Student: What is the target, and where does the binder sit?

Tutor: It is a histone H2A/H2B/H3 domain-containing protein from Tritrichomonadida, possibly just one domain of it.

Student: I have the target sequence as: MFLSGACADNILKTVLPDVTLSSMGLMDLNNGILLLIDRITNNIAPLVEMKAEEVELALHHFLPENLIEAAKTAANAAVQKFTSSGAKIEKCEEKDFPLDDLLSRLREKYHSVRINENTVVYMASCIETAVAELLKACGEKAMTQNRKQISRMDVKWVLANNFEIAPFFT

The starting design, a 75-residue minibinder, is: MKLDFSNLEESIREVREEFDRLLAEGDLEAMADFVKEMARQAIEDYKKGGLSESELRRFLRFMRQLNQRIQALAA

Predicted starting complex, target first:
């Protein structure tokens, strides 16, 4: 499982603080995140170095433009913060976005390619932005039915019916 | 290469021909750079009001297929 329940709950809190995510909903979210990672990497062909600009270009395979621009804005800010702090990607706590796992997965896929840590931060922020929008839509669906917990069926419904979000996760 | 997207089928044919030429030369980096530049031109054309959304989706799907071929060759 890529994203922990604690991390997913932190993201969900930023958009819908009174809503929770079920364990089966978390599993479906994680399946979608792994597909999103694959979709991004399948739209680039890194040979020597994987750069954030390649991830940015790959986002244009996902329509509509509004979520793409939100993801770009968040990701550029995250990279700027990361570079200005002089930080390195280290072992992450359970509640934090797993930058170390993402870096490891990219290194495993691209053995001979240098993975710029800024690229990992950029991609992570794009994923977080997309996840926040998915969780918001799922939670709003649950609340229309007087529920405060996102179920697996809410996730499946959003991915079948929300054409602004589904392209990122399916 | 500079594409004129006024005829999408012709643009796709031109990209395929140039991609195949680069493939015959075996220069994977040139192929990757070429595909990135073609994708950039299509996105720019769409933003200027040329390509429709459906035409852009079709062209970018073609770019994805070419990138997948490059990744397979690099593996």

Tutor: The site spans helical target residues, including N43, E53, L57, H60, H61, E65 and E69, and loop residues I44 to V48, L63 and P64. All structures and binding changes here are computed, and none is confirmed by measurement.

Student: Trial 1 is R64K, in the binder's third helix. What happens?

Tutor: It scores about level with the starting design, which remains the parent sequence. One long positive side chain replaces another, and neither version settles into a reliable position on the target.

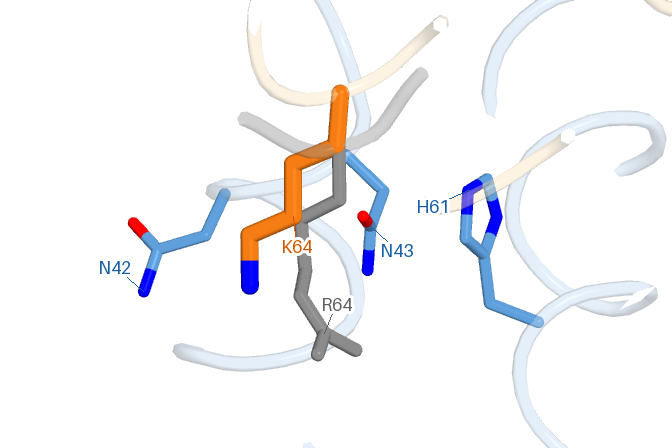
R64K near target N42, N43 and H61, with the old side chain gray, the new one orange and target residues blue. Dashes in these pictures mark polar contacts in a single prediction; the text counts only contacts that most of the models share.

Student: What about R64Q with N67I in trial 2?

Tutor: The pair is predicted to improve binding greatly and becomes the parent sequence. A well-defined complex appears, in which binder Q64 rests against target N43 and hydrogen-bonds to it, while binder I67 lies against target N43, I44 and A45. A neutral amide beside a hydrophobic side chain plausibly suits this partly polar patch, though their contributions cannot be separated.

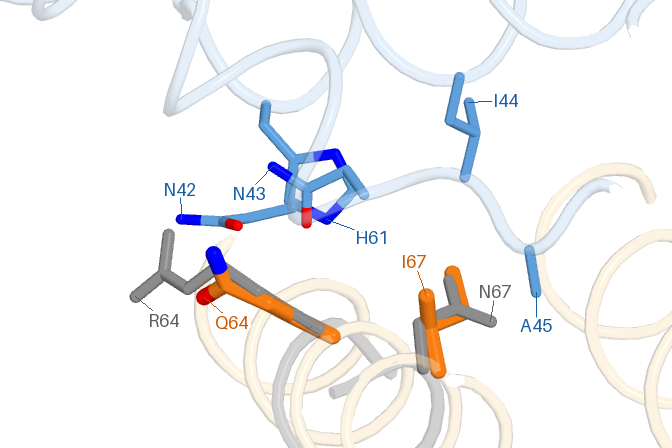
R64Q and N67I with target N42, N43, I44, A45 and H61.

Student: Trial 3 combines K36L in the second helix with E53D in the third.

Tutor: They score far below the parent sequence. Binder K36 forms a salt bridge with target E54 and leans on L57, while binder E53 lies against target L63. With the substitutions, the placement becomes uncertain. Leucine cannot pair with an acid and aspartate has less reach, so either could be responsible.

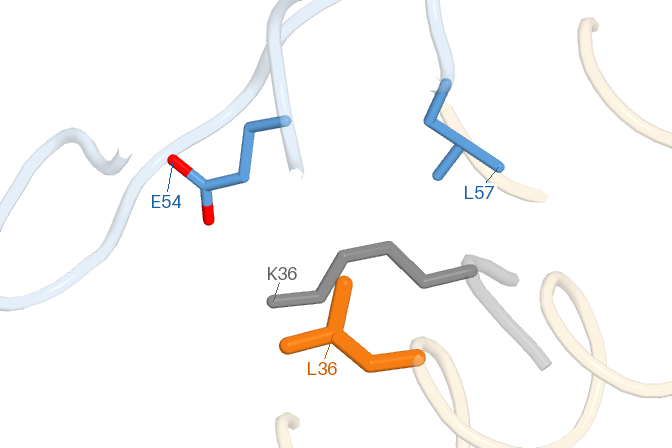
K36L with target E54 and L57.

Student: And trial 4, I43L with Q68H?

Tutor: This is predicted to diminish binding. Binder residue 43 still meets target H60, and residue 68 loses only a marginal touch with target N42. Elsewhere, binder Y46 gains a hydrogen bond to target E65, but binder R40, L56 and Q71 lose their contacts with target E53, L63 and A45, respectively. The interface may be shifting as a whole.

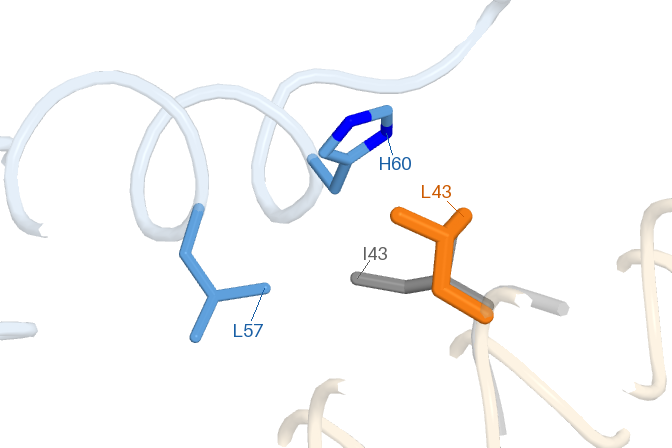
I43L with target L57 and H60.

Student: Trial 5 pairs R40I with I70W.

Tutor: Together they are predicted to impair binding severely. In the parent sequence, R40 makes a salt bridge with target E53 and I70 sits against target A45. The variant has no dependable placement, which could reflect the lost charge, the added bulk or both.

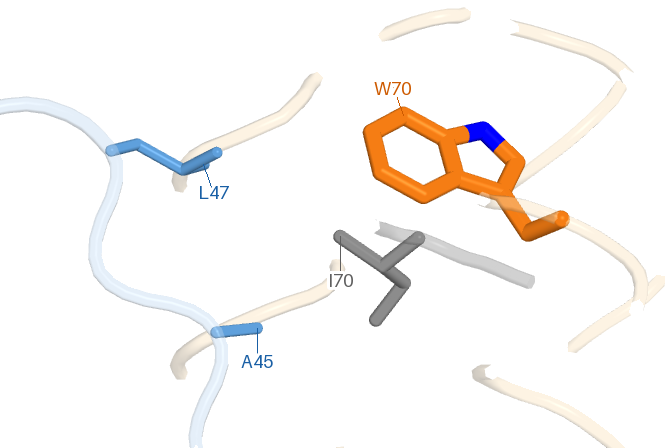
I70W with target A45 and L47, the variant laid onto the earlier design's pose.

Student: What does L60M, in the third helix, do in trial 6?

Tutor: It scores below the parent sequence. Binder L60 nestles against target H60 and H61, with a backbone hydrogen bond involving H61. Methionine keeps only the packing against H61, and binder R57 loses its hydrogen bond to the backbone of target L63. Leucine's shape seems to fit the histidines better.

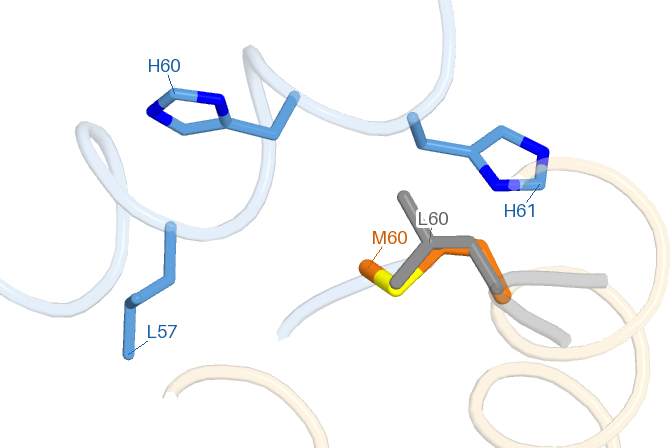
L60M with target L57, H60 and H61.

Student: Trial 7 makes A32L and L56I.

Tutor: These are predicted to diminish binding sharply. Binder A32 grazes target A45 and L47, and binder L56 rests on target L63, but the variant cannot be placed with confidence. Leucine may crowd position 32, or isoleucine, which branches closer to the backbone, may fit position 56 poorly.

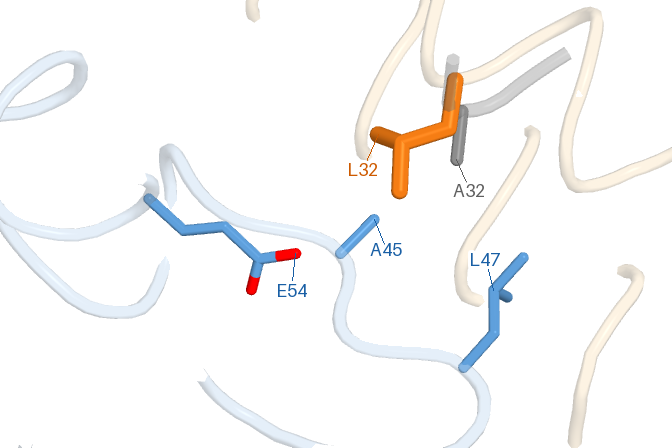
A32L with target A45, L47 and E54.

Student: How do Q64S and Q71D fare in trial 8?

Tutor: They score far below the parent sequence. Binder Q64 hydrogen-bonds to target N43, while Q71 bonds to the backbone of target T41 and I44 and touches A45. The variant has no settled arrangement. Serine may be too short, and aspartate cannot donate hydrogen bonds as an amide does.

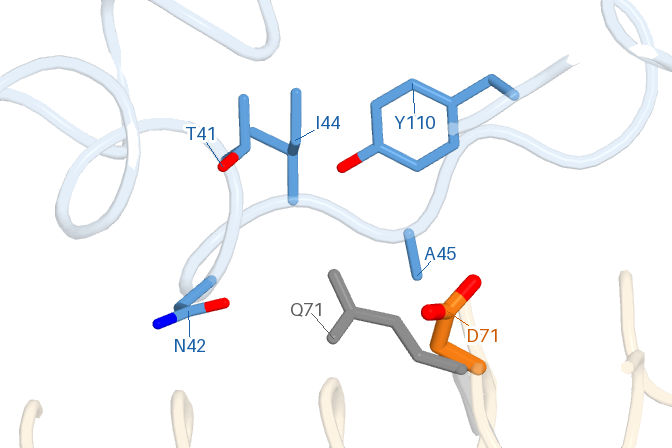
Q71D with target T41, N42, I44 and A45, the variant laid onto the earlier design's pose.

Student: Trial 9 is A39Q in the second helix, with S52T in a loop.

Tutor: The pair is predicted to boost binding and becomes the parent sequence. Binder A39 has no lasting contact, whereas Q39 reaches target H61 with a hydrogen bond. Residue 52 makes no consistent contact in either form. Binder L28 and A32 also settle against target L47, while I67 leaves target A45. The new bond is a plausible cause, but it is not tested alone.

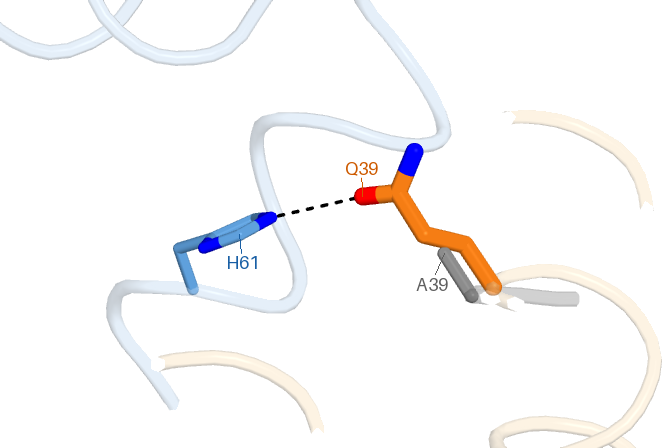
A39Q with target H61.

Student: What about K2R near the binder's start and V15A in its first helix, for trial 10?

Tutor: This variant scores above the parent sequence and replaces it. Neither position engages the target consistently, before or after, so the contacts do not explain the gain.

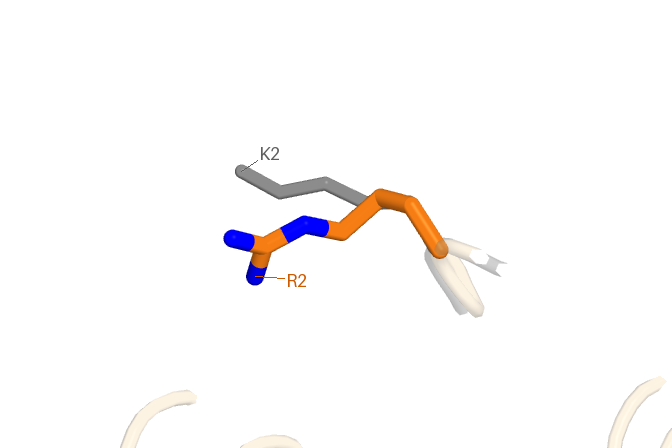
K2R, with no target residue close enough to be drawn.

Student: Trial 11 brings R16Q and E29L.

Tutor: Predicted binding is essentially unchanged, so the parent sequence stays. Binder residue 16 has no regular contact either way. Binder E29 skims target L47 and V48, while L29 makes firmer contact with L47. Pairing leucines is chemically reasonable, but brings no net benefit here.

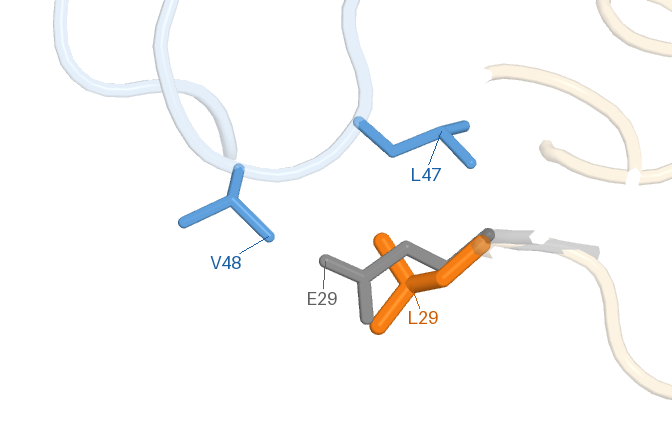
E29L with target L47 and V48.

Student: And K47Q, in the second helix, for trial 12?

Tutor: It is predicted to impair binding. Binder K47 forms a salt bridge with target E69, although it also lies near the positive target K72. Glutamine only brushes target H60, E65 and E69. The attraction apparently matters more than the nearby repulsion.

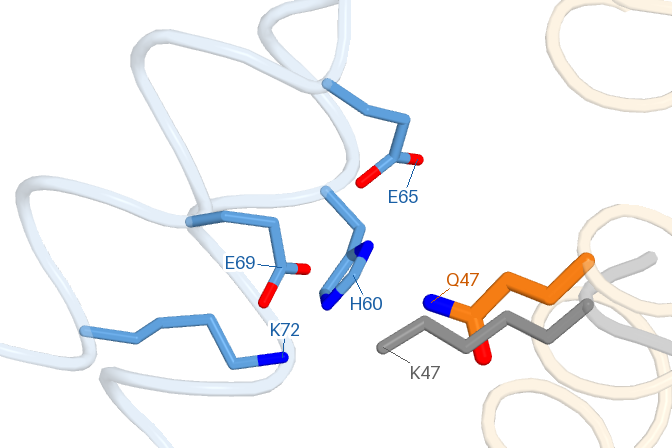
K47Q with target H60, E65, E69 and K72.

Student: Trial 13 is R57F, in the third helix.

Tutor: That is predicted to diminish binding substantially. Binder R57 lies along target L63, whereas phenylalanine makes only glancing contact with target H60 and H61. Binder I67 regains target A45, but Q64 loses its hydrogen bond to target N43. A rigid ring probably cannot follow the path of arginine's flexible chain.

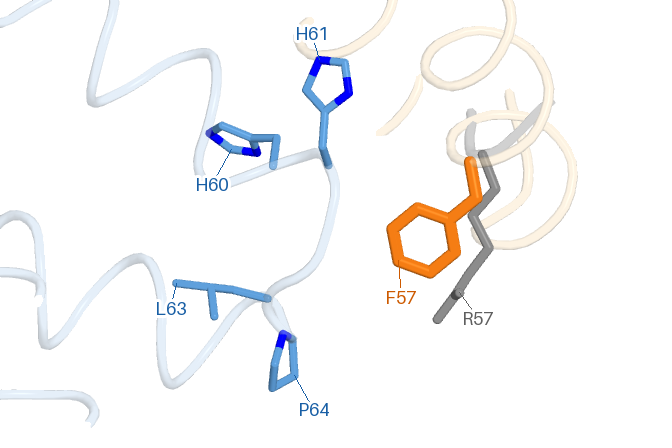
R57F with target H60, H61, L63 and P64.

Student: What comes of K47L with L60I in trial 14?

Tutor: The variant scores far below the parent sequence. Binder L47 gives up the salt bridge to target E69 and merely grazes E65. Binder I60 keeps target H61 but loses H60, as methionine does. Both echo earlier losses, though their shares are unknown.

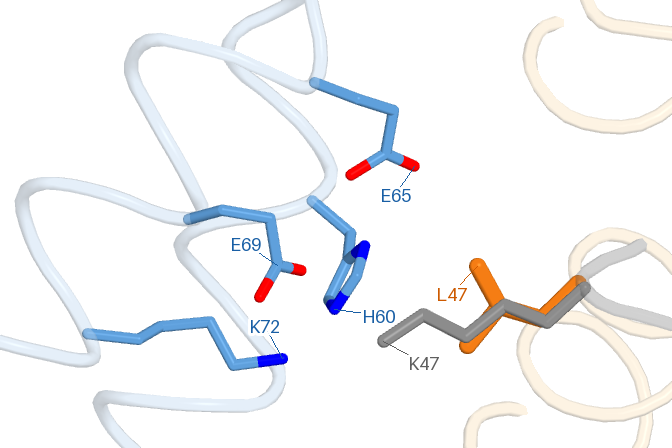
K47L with target H60, E65, E69 and K72.

Student: Trial 15 takes I70W by itself.

Tutor: It is predicted to impair binding greatly. Binder I70 touches target A45, while tryptophan spreads over A45, P46 and L47, so broader contact is no guarantee of a better fit. The ring may be too bulky for this loop. It could also account for trial 5, leaving the effect of R40I unresolved.

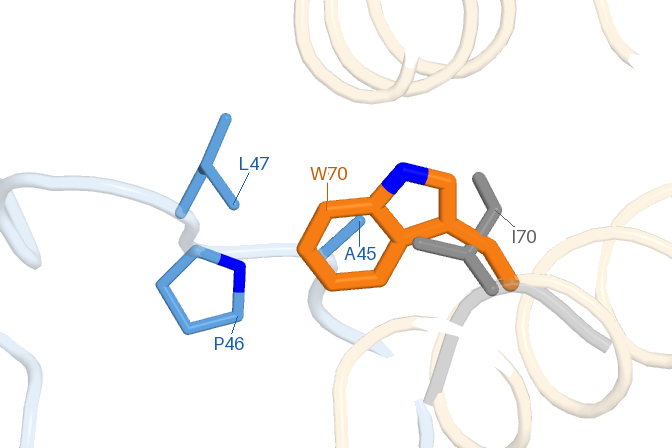
I70W with target A45, P46 and L47.

Student: Trial 16 combines L28I and I43L, both in the second helix.

Tutor: They score below the parent sequence. Binder residue 28 goes from resting on target L47 to scarcely reaching it, while residue 43 stays against target H60. Binder K47 loses its bridge to target E69, and binder E53 leaves target L63. Both trials with I43L fare worse, but neither isolates it.

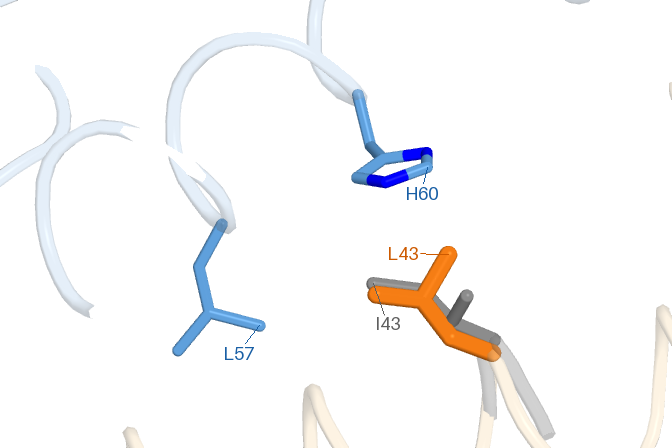
I43L with target L57 and H60.

Student: And Q71N, in the third helix, for trial 17?

Tutor: It is predicted to improve binding and becomes the parent sequence. Binder Q71 hydrogen-bonds to the backbone of target T41 and I44. Asparagine keeps the I44 bond, drops T41 and tucks against target A45. A shorter amide may fit the loop more snugly while still donating a hydrogen bond, which the aspartate of trial 8 cannot do.

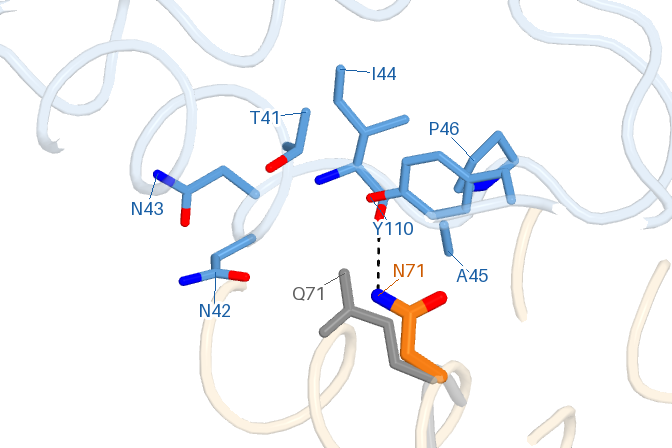
Q71N with target T41, I44 and A45.

Student: Which design is best overall?

Tutor: That one, which scores far above the start and has a confidently predicted interface. It carries K2R, V15A, A39Q, S52T, R64Q, N67I and Q71N, giving: MRLDFSNLEESIREAREEFDRLLAEGDLEAMADFVKEMQRQAIEDYKKGGLTESELRRFLRFMQQLIQRINALAA

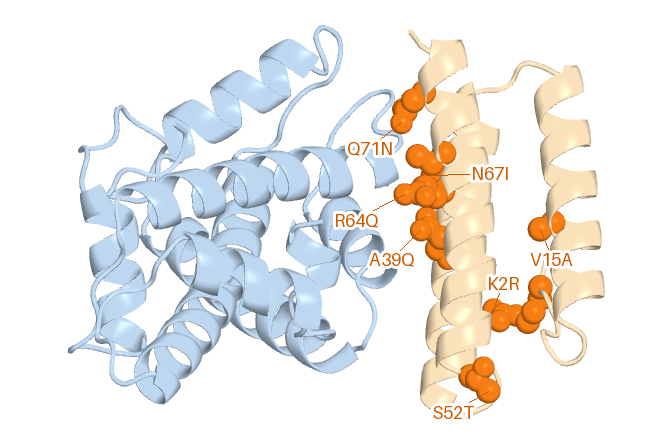
The final complex, with the target pale blue, the binder pale orange and side chains that differ from the start as orange spheres.

Student: So what does this target want from a binder?

Tutor: The predictions favor an interface carried by the binder's second and third helices. Neutral amides suit binder positions 39, 64 and 71, bonding to target H61, N43 and the I44 backbone. Moderately sized hydrophobic side chains supply the packing: binder I43 and L60 at the target's histidines, L56 at L63, and I67 and I70 along N43 to L47, with the small A32 also against target L47.

They also favor positive charges facing the target's acids, with binder R40 at E53 and K47 at E65 and E69, where binder Y46 adds a hydrogen bond to E65. The long chains of binder K36, against target L57, and binder E53 and R57, against target L63, complete the surface.

The clearest things to avoid, according to the predictions, are tryptophan at binder position 70, phenylalanine at 57, methionine at 60 and removing the charge at 47. Even swaps between leucine and isoleucine deserve caution, although those appear only in paired substitutions.